The target was autophagy-related protein 27 (ATG27) from Vanderwaltozyma polyspora: LKCANNRVLRKYHIDKHSAKKSVARDTPPSKTTEKWYVNPCEEHPADDIYDGCDKSDDICGIVMVDLPVFNKDPFVIKRIEATDMASFTATEESNALVLRYTGISWGQNMVAANIRYFCDKNSNEDEITSSIWANNDISIIIKGPSGCKK

The starting antibody Fv, with heavy and light chains each numbered sequentially, was: VH: QVQLVQSGAEVKKPGSSVKVSCKASGYTFTDYWMNWVRQAPGQGLEWIGIIYPGDSDTRYNAKFQGRVTITVDKSTTTAYMELSSLRSEDTAVYFCARLESSGWYEAFDIWGQGTTVTVSS VL: DIQMTQSPSSLSASVGDRVTITCKASQSIKSYVAWYQQKPGKAPKFLIYWASTLESGVPDRFSGSGSGTDFTLTISSLQPEDFATYFCQQYYSYPYTFGQGTKLEIK

Predicted structure:
């Protein structure tokens, strides 16, 4: 009953939105793409979720490599997934709804994810505006309706 | 200090109704789910239902659907549970319990002292 | 409804003993389990949530483990104040259901 009964989350419009972001970098002879998907409440999963992510994921981050010089198809080299099996808390900061996931496996490391939602009443959808690694933590900033109180 | 204080013991006849009160203090009443749970003598715990005082969103255990009504009075920060068509097997201690649910968990973190309801002919 | 089956129903132990209580769910409930302690004539007291996380102020001799269907509460060195009835509870889906309880008595 994670989102349905969570007394912090029920104050916000978070149950109707997901957010995606894809960032590509040219590193010859390869091209590297980092993709993020965030949908903590699963009530409205995105139909066009990235290959390598599961619709049941709260958070999915994948790194893909494209080697066109070697005539190889793109493939996933790293994947981070968090579901309701991860440790999770929801809190309020002065201007943001904050979700924290811990105990996420990334290779042999354990990582944490911090998702900060800021309200944007002028948008119909959530946008990931920042995705920054610090040590083994991923910090993701989202602007959109999910960060707005009901 | 956070506390839930319940109304006193009741002795009832079969077929009648009982309404138990639970007065909350020390926290924002409208921010936490309130539950009702009962315990028959020498038995385990049985969940009856839940209400969110902020918007009166209410859910019942199907076993009690049709016989139970859970309500709140926000002005007195009091929750109520009314059980009708009482039977001898409804003899139990009735507890109100606050649900903590701000994290990835849910737990009944604060309980009332219990209200004994005895149903006897 | 999700049934929660505890074992044993009762247990006699001495101060200093290690005690293990198990709880089995009738279907997978991931880690959506809490544990409570109840003394006679009192309301239950919350101990453990998310199968293994101790509530603030709970002694570290208490521990929980498990996920899926099988869950365990362990008291590593039993103290006189630990003699009580212990319940597991699932919050994966409505209705919330409890194990039938395990009564821990002094030997």
């Amino acid at each position: 009953l994670k989102c349905a009964n969570n007394r912090v989350l029920r104050k916000y419009h978070i149950d109707k939105h997901s957010a995606k972001k894809s960032v590509a970098r040219d590193t010859p002879p390869s091209k590297t793409t980092e993709k993020w998907y965030v949908n903590p409440c699963e009530e409205h999963p995105a139909d066009d979720i990235y290959d390598g992510c599961d619709k049941s994921d709260d958070i999915c981050g994948i790194v893909m490599v494209d080697l066109p010089v070697f005539n190889k198809d793109p493939f996933v080299i790293k994947r981070i997934e968090a579901t309701d099996m991860a440790s999770f808390t929801a809190t309020e900061e002065s201007n943001a709804l904050v979700l924290r996931y811990t105990g996420i496996s990334w290779g042999q490391n354990m990582v944490a994810a911090n998702i900060r939602y800021f309200c944007d009443k002028n948008s119909n959808e959530d946008e990931i505006t920042s995705s920054i690694w610090a040590n083994n933590d991923i910090s993701i900033i989202i602007k959109g309706p999910s960060g707005c109180k009901k | 200090q956070v506390q839930l204080v319940q109304s006193g013991a009741e002795v009832k006849k079969p077929g009648s109704s009982v309404k138990v009160s639970c007065k909350a203090s020390g926290y924002t009443f409208t921010d936490y789910w309130m539950n009702w749970v009962r315990q028959a003598p020498g038995q385990g715990l049985e969940w009856i239902g839940i209400i969110y005082p902020g918007d009166s969103d209410t859910r019942y255990n199907a076993k009690f659907q049709g016989r139970v009504t859970i309500t709140v009075d926000k002005s007195t920060t009091t929750a109520y549970m009314e059980l009708s068509s009482l039977r001898s097997e409804d003899t139990a201690v009735y507890f109100c319990a606050r649900l903590e649910s701000s994290g990835w968990y849910e737990a009944f973190d604060i309980w009332g002292q219990g209200t004994t309801v005895t149903v006897s002919s | 409804d999700i049934q929660m089956t505890q074992s044993p129903s009762s247990l006699s132990a001495s101060v200093g003993d290690r005690v293990t209580i198990t709880c089995k769910a009738s279907q997978s409930i991931k880690s959506y389990v809490a544990w409570y302690q109840q003394k006679p004539g009192k309301a239950p007291k919350f101990l453990i949530y998310w199968a293994s996380t101790l509530e603030s102020g709970v002694p570290d001799r208490f521990s929980g483990s498990g996920s899926g269907t099988d869950f365990t509460l362990t008291i590593s060195s039993l103290q006189p104040e630990d003699f009580a009835t212990y319940f597991c509870q699932q919050y994966y889906s409505y209705p919330y259901t409890f194990g039938q309880g395990t009564k821990l008595e002094i030997k």

Every structure and binding outcome here came from computation, and nothing was measured.

We began with heavy W104N, and in its presence predicted binding appeared unaffected. The tryptophan had rested against target S87 and F88 and hydrogen-bonded to S87. The asparagine kept the F88 contact and bonded to the target backbone at D84, A86 and F88, while heavy Y105 took over the bond to S87. These polar contacts may have offset the lost ring. The starting design remained the reference, our best so far.

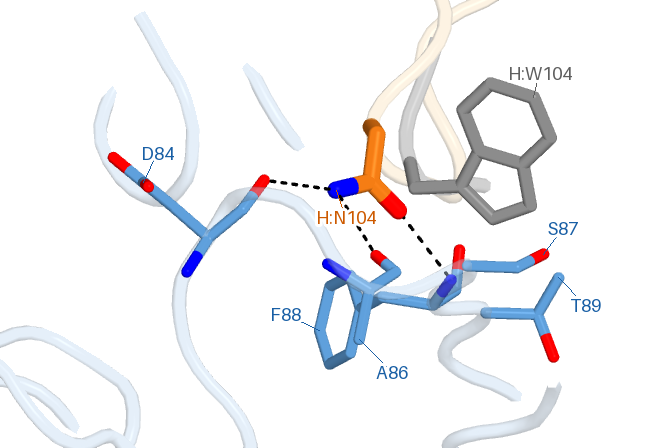
Heavy W104N is shown near target D84, A86, S87 and F88, with the old side chain gray, the new one orange and the target residues blue. Dashes in these pictures mark polar contacts in a single prediction; only those that persist from model to model count as bonds in the text.

The next variant, heavy S101H with light K30R/W50A, was modelled as a far weaker binder. Heavy S101 had hydrogen-bonded along target N5 to R7. Light K30 and W50 had both leaned on target D84 and M85, with the lysine forming a salt bridge to D84. The variant had no reliable pose, and the blame could not be divided among its substitutions. All were dropped.

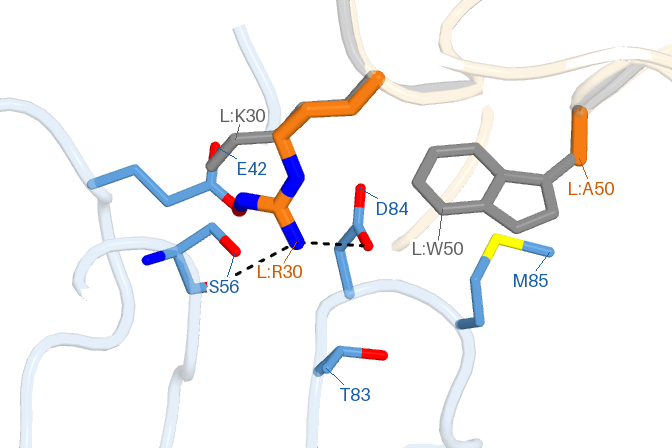
Light K30R/W50A is shown near target E42, S56, D84 and M85, with the old binder laid onto the new pose.

Think of step three, heavy S101F with light T53S, as a predicted downgrade to binding. Phenylalanine lacked the hydroxyl through which heavy S101 had bonded to the target backbone, whereas light T53 had made no consistent contact. With no trustworthy pose to inspect, the cause stayed open, and the reference stood.

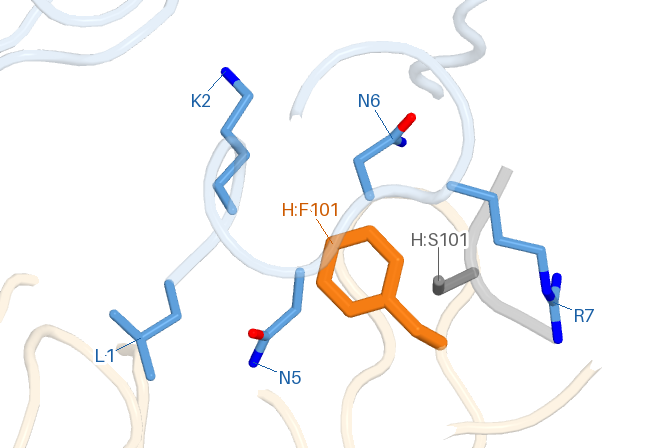
Heavy S101F is shown beside target K2, N5, N6 and R7.

Step four paired heavy S101F with light W50K, and in prediction it outperformed the reference. The pose shifted, with the phenylalanine lying against target K2, N5 and N6. Where light W50 had touched target D84 and M85, the lysine offered D84 a complementary charge and formed a salt bridge. Heavy W104 reached target T83, although heavy Y32 and E100 let go of target R7. The contrast with step three suggested that the light-chain partner mattered, but W50K was never tried alone. Both substitutions entered the reference.

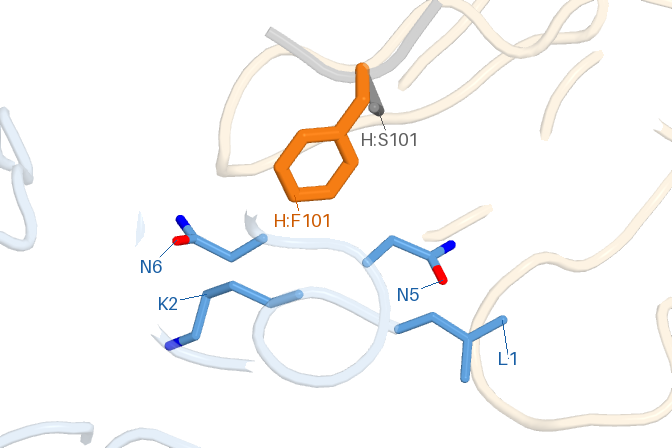
Heavy S101F is shown with target L1, K2, N5 and N6, with the old binder overlaid on the new pose.

Adding heavy W33N to that reference was expected to make binding weaker. The tryptophan had lain against target N5 and R10 and hydrogen-bonded to the N5 backbone. The asparagine still bonded to N5 but supplied none of that packing. New contacts elsewhere, including heavy Y105 with target D84, apparently could not replace the broad ring, so W33 stayed.

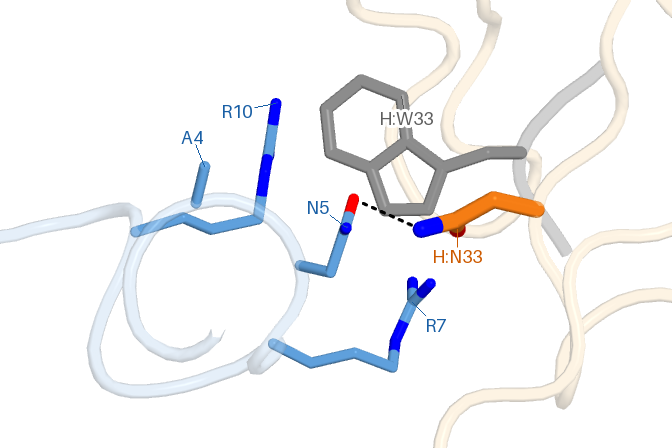
Heavy W33N is shown among target A4, N5, R7 and R10.

In the presence of heavy I50Q/Y52W, predicted binding appeared unchanged. Heavy I50 had made no stable contact, and the glutamine only grazed target N5. Heavy Y52 had rested on target R10, and the larger tryptophan reached R7 as well. Heavy E100 regained its salt bridge to R7, but heavy F101 lost its packing against target N5, perhaps an even trade. Neither substitution was kept.

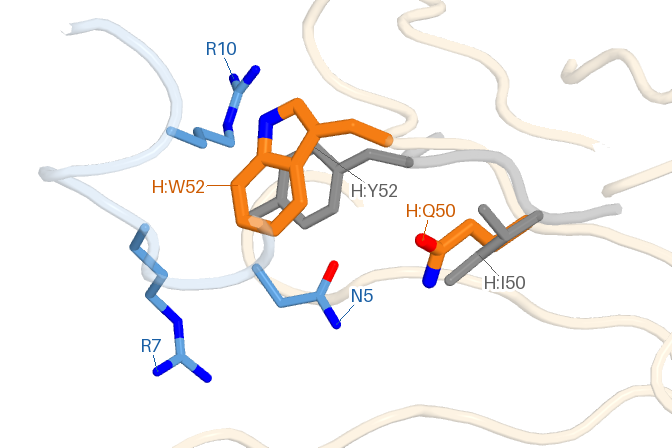
Heavy I50Q/Y52W is shown with target N5, R7 and R10.

The heavy W104F variant, modelled with the target, was seemingly a much weaker binder. In the reference, this tryptophan sat among target K2, D58, T83, D84, F88 and Y101 and hydrogen-bonded to the A86 backbone. Phenylalanine offered a smaller ring and no hydrogen-bond donor. Since asparagine had been tolerated in the earlier pose, hydrogen bonding may have mattered as well as size, but no dependable pose emerged to check this. The tryptophan stayed.

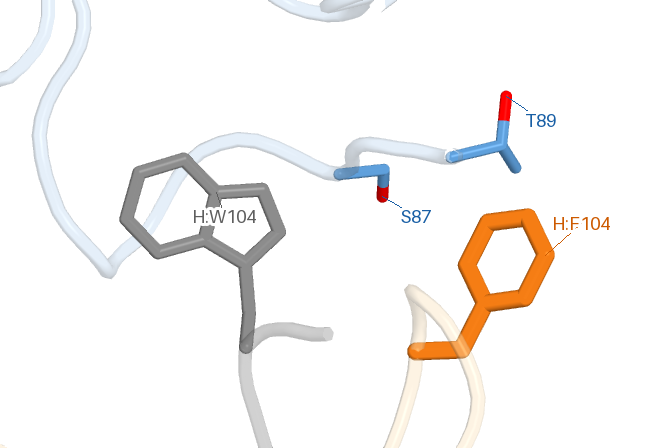
Heavy W104F is shown near target S87 and T89, with the old binder superimposed on the new pose.

Think of light K30R, tried alone in step eight, as neutral for predicted binding. The lysine had formed a salt bridge with target E42 and touched target S56, bonding to its backbone. Arginine held on to S56 but lost E42. Light Y92 meanwhile exchanged a backbone bond to target L1 for contacts with target E43 and H44. This looked like a reshuffling without net gain, and the reference was unchanged.

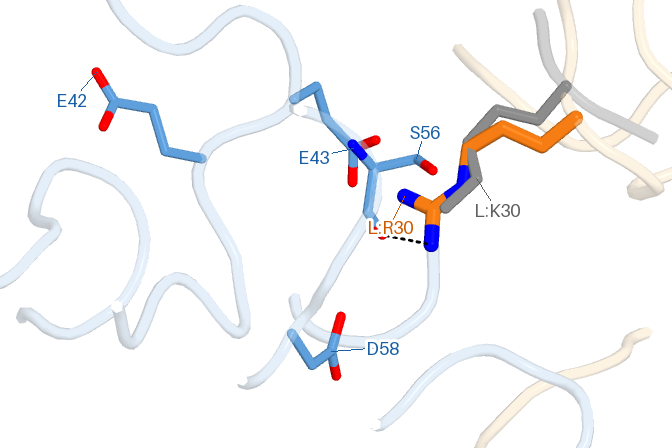
Light K30R is shown beside target E42, E43, S56 and D58.

Step nine combined heavy I50Q/I110Y with light K30R, and its computed standing was slightly above the reference. The arginine again kept target S56 and gave up E42, while the glutamine just brushed target N5. Heavy position 110 had no lasting target contact before or after, and heavy W33 lost its packing against target R10. The contacts did not explain the small gain, but all three substitutions were carried forward.

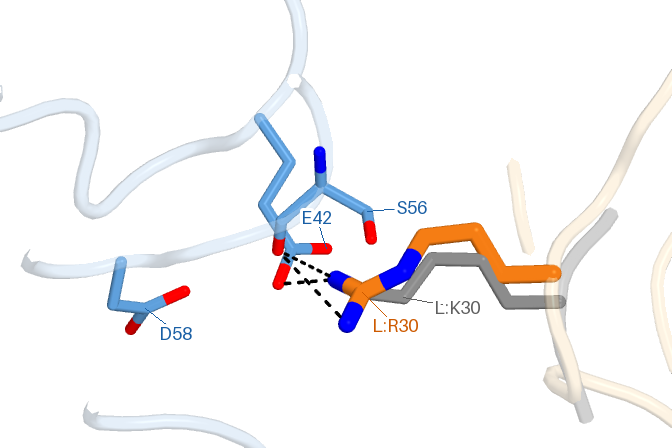
Light K30R is shown with target E42, S56 and D58.

Adding heavy Y52W to the new reference was expected to make no real difference to binding. The tyrosine had hydrogen-bonded to target R7 and leaned on R10, whereas the tryptophan lay against both. As in step six, heavy Y32 and E100 recovered R7 while heavy F101 slipped off target N5, and these changes plausibly cancelled. The tyrosine was retained.

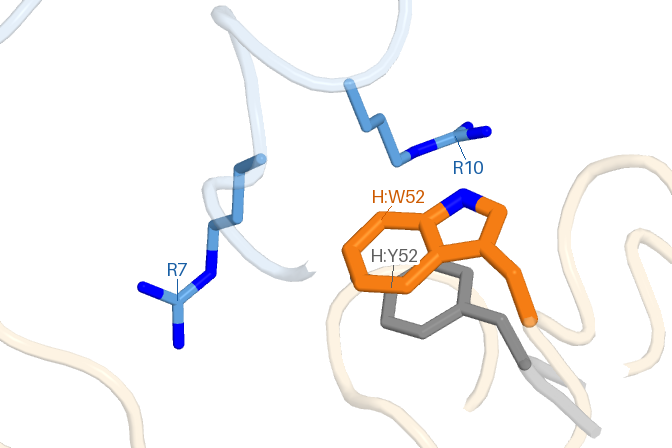
Heavy Y52W is shown next to target R7 and R10.

With heavy F101Y and light Y94D present, modelled binding appeared unaffected. The new heavy-chain tyrosine preserved the ring's contacts and added hydrogen bonds to target N6 and the K2 backbone. Light Y94, however, had rested on target L1 and bonded to N5, and the aspartate merely skimmed target L1 and E43. A gain on one chain may have masked a loss on the other. Neither was adopted.

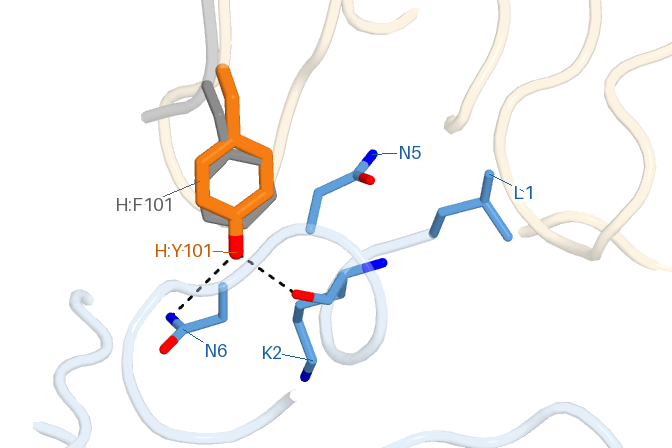
Heavy F101Y is shown among target L1, K2, N5 and N6.

The heavy F101V/Y105T variant, modelled in the complex, was seemingly a stronger binder. Valine touched only target N5, where phenylalanine had also covered K2 and N6, and neither residue at heavy 105 held a steady contact. Between them, heavy W104 gained target C3 and L9, giving up its packing against D58 and T83 and its bond to A86. Smaller neighbours may have let the tryptophan settle against more hydrophobic surface, though neither substitution could be credited alone. This became the reference.

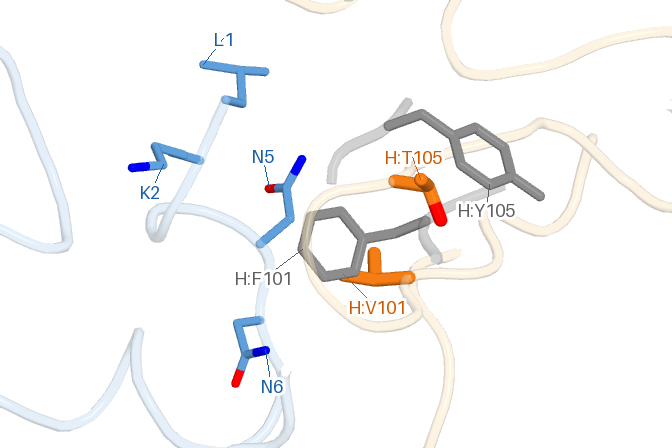
Heavy F101V/Y105T is shown with target L1, K2, N5 and N6.

Think of the next pair, heavy Y52W/S102E, as a neutral change in predicted binding. The tryptophan extended the tyrosine's contact with target R10 to R7, and the glutamate formed a salt bridge with R7 where serine had made no regular contact. Elsewhere, heavy W104 gained target P40 but lost target Y101, and heavy L99 lost target N5. Even a well-matched charge brought no evident net benefit, so the reference held.

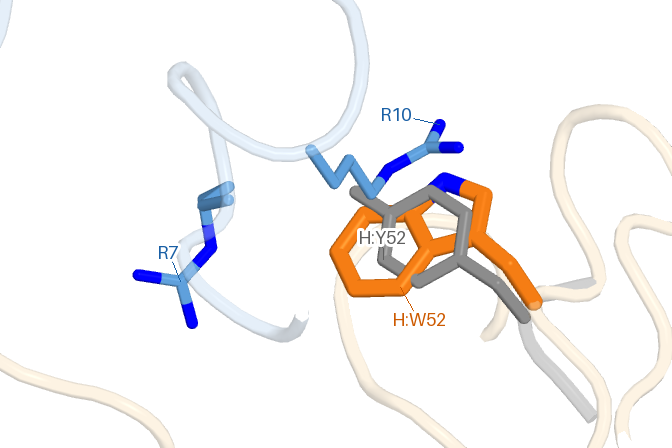
Heavy Y52W is shown alongside target R7 and R10.

Heavy Y52W alone, set against the same reference, slightly underperformed it in prediction. The tryptophan once more spanned target R7 and R10, where tyrosine had touched only R10. However, the backbone bond from heavy D31 to R7 disappeared, as did the contact of heavy L99 with target N5. The bigger ring seemed to cost about as much as it gained, here a little more, and it was left out.

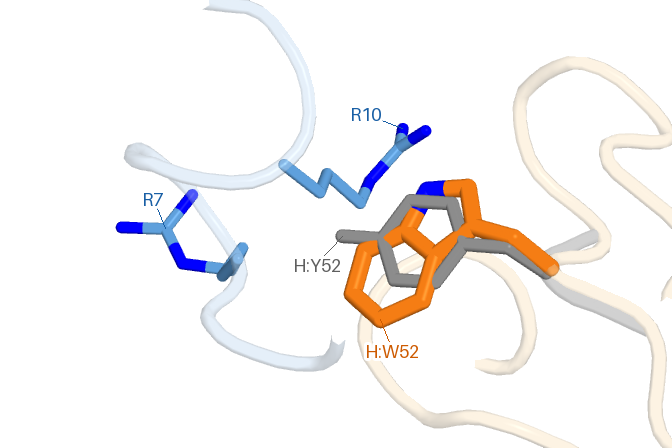
Target R7 and R10 are drawn around heavy Y52W.

Adding heavy Y32E was expected to make binding far weaker. The tyrosine had lain against target R7, and a glutamate might have seemed a natural partner for that arginine. Yet the variant yielded no credible pose. The ring may have supported the arginine or its own loop in a way that a charge could not, though there were no new contacts to confirm this. The substitution was discarded.

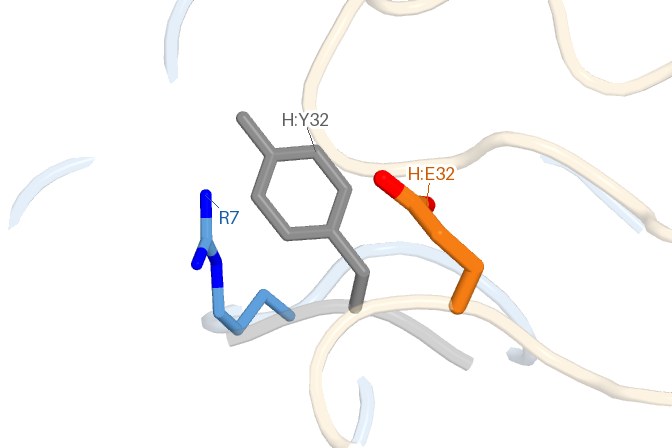
Heavy Y32E is shown beside target R7.

The best design overall was therefore the one from step twelve, carrying heavy I50Q/S101V/Y105T/I110Y and light K30R/W50K. It was predicted to bind far better than the start, with moderate confidence in its modelled interface. Its sequence was: VH: QVQLVQSGAEVKKPGSSVKVSCKASGYTFTDYWMNWVRQAPGQGLEWIGQIYPGDSDTRYNAKFQGRVTITVDKSTTTAYMELSSLRSEDTAVYFCARLEVSGWTEAFDYWGQGTTVTVSS VL: DIQMTQSPSSLSASVGDRVTITCKASQSIRSYVAWYQQKPGKAPKFLIYKASTLESGVPDRFSGSGSGTDFTLTISSLQPEDFATYFCQQYYSYPYTFGQGTKLEIK

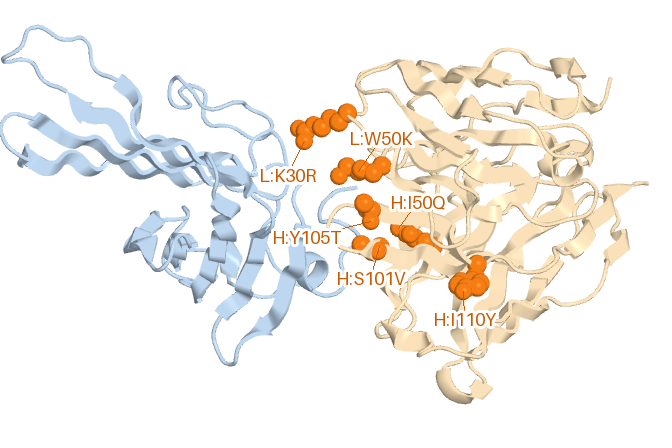
The whole final complex is shown with the target pale blue, the binder pale orange and the side chains that differ from the start as orange spheres.

So what did this target want from a binder? Around target N5, R7 and R10, the predictions favored aromatic side chains at heavy 32, 33 and 52. Acidic residues accompanied them in the final model, with heavy D55 and D57 pairing with R10, heavy E100 pairing with R7 and heavy E106 bonding to N5, although these were never varied. Light Y94 and Y96 held target L1 and N5. Near target D84, the favored design had positive side chains at light 30 and 50. It also kept tryptophan at heavy 104, against target C3, L9 and F88, with the compact pair of heavy V101 and T105 nearby.

The predictions argued against glutamate at heavy 32, asparagine at heavy 33 and phenylalanine at heavy 104. They also gave no reason to enlarge heavy 52 to tryptophan, whose extra contact with target R7 repeatedly came with losses elsewhere.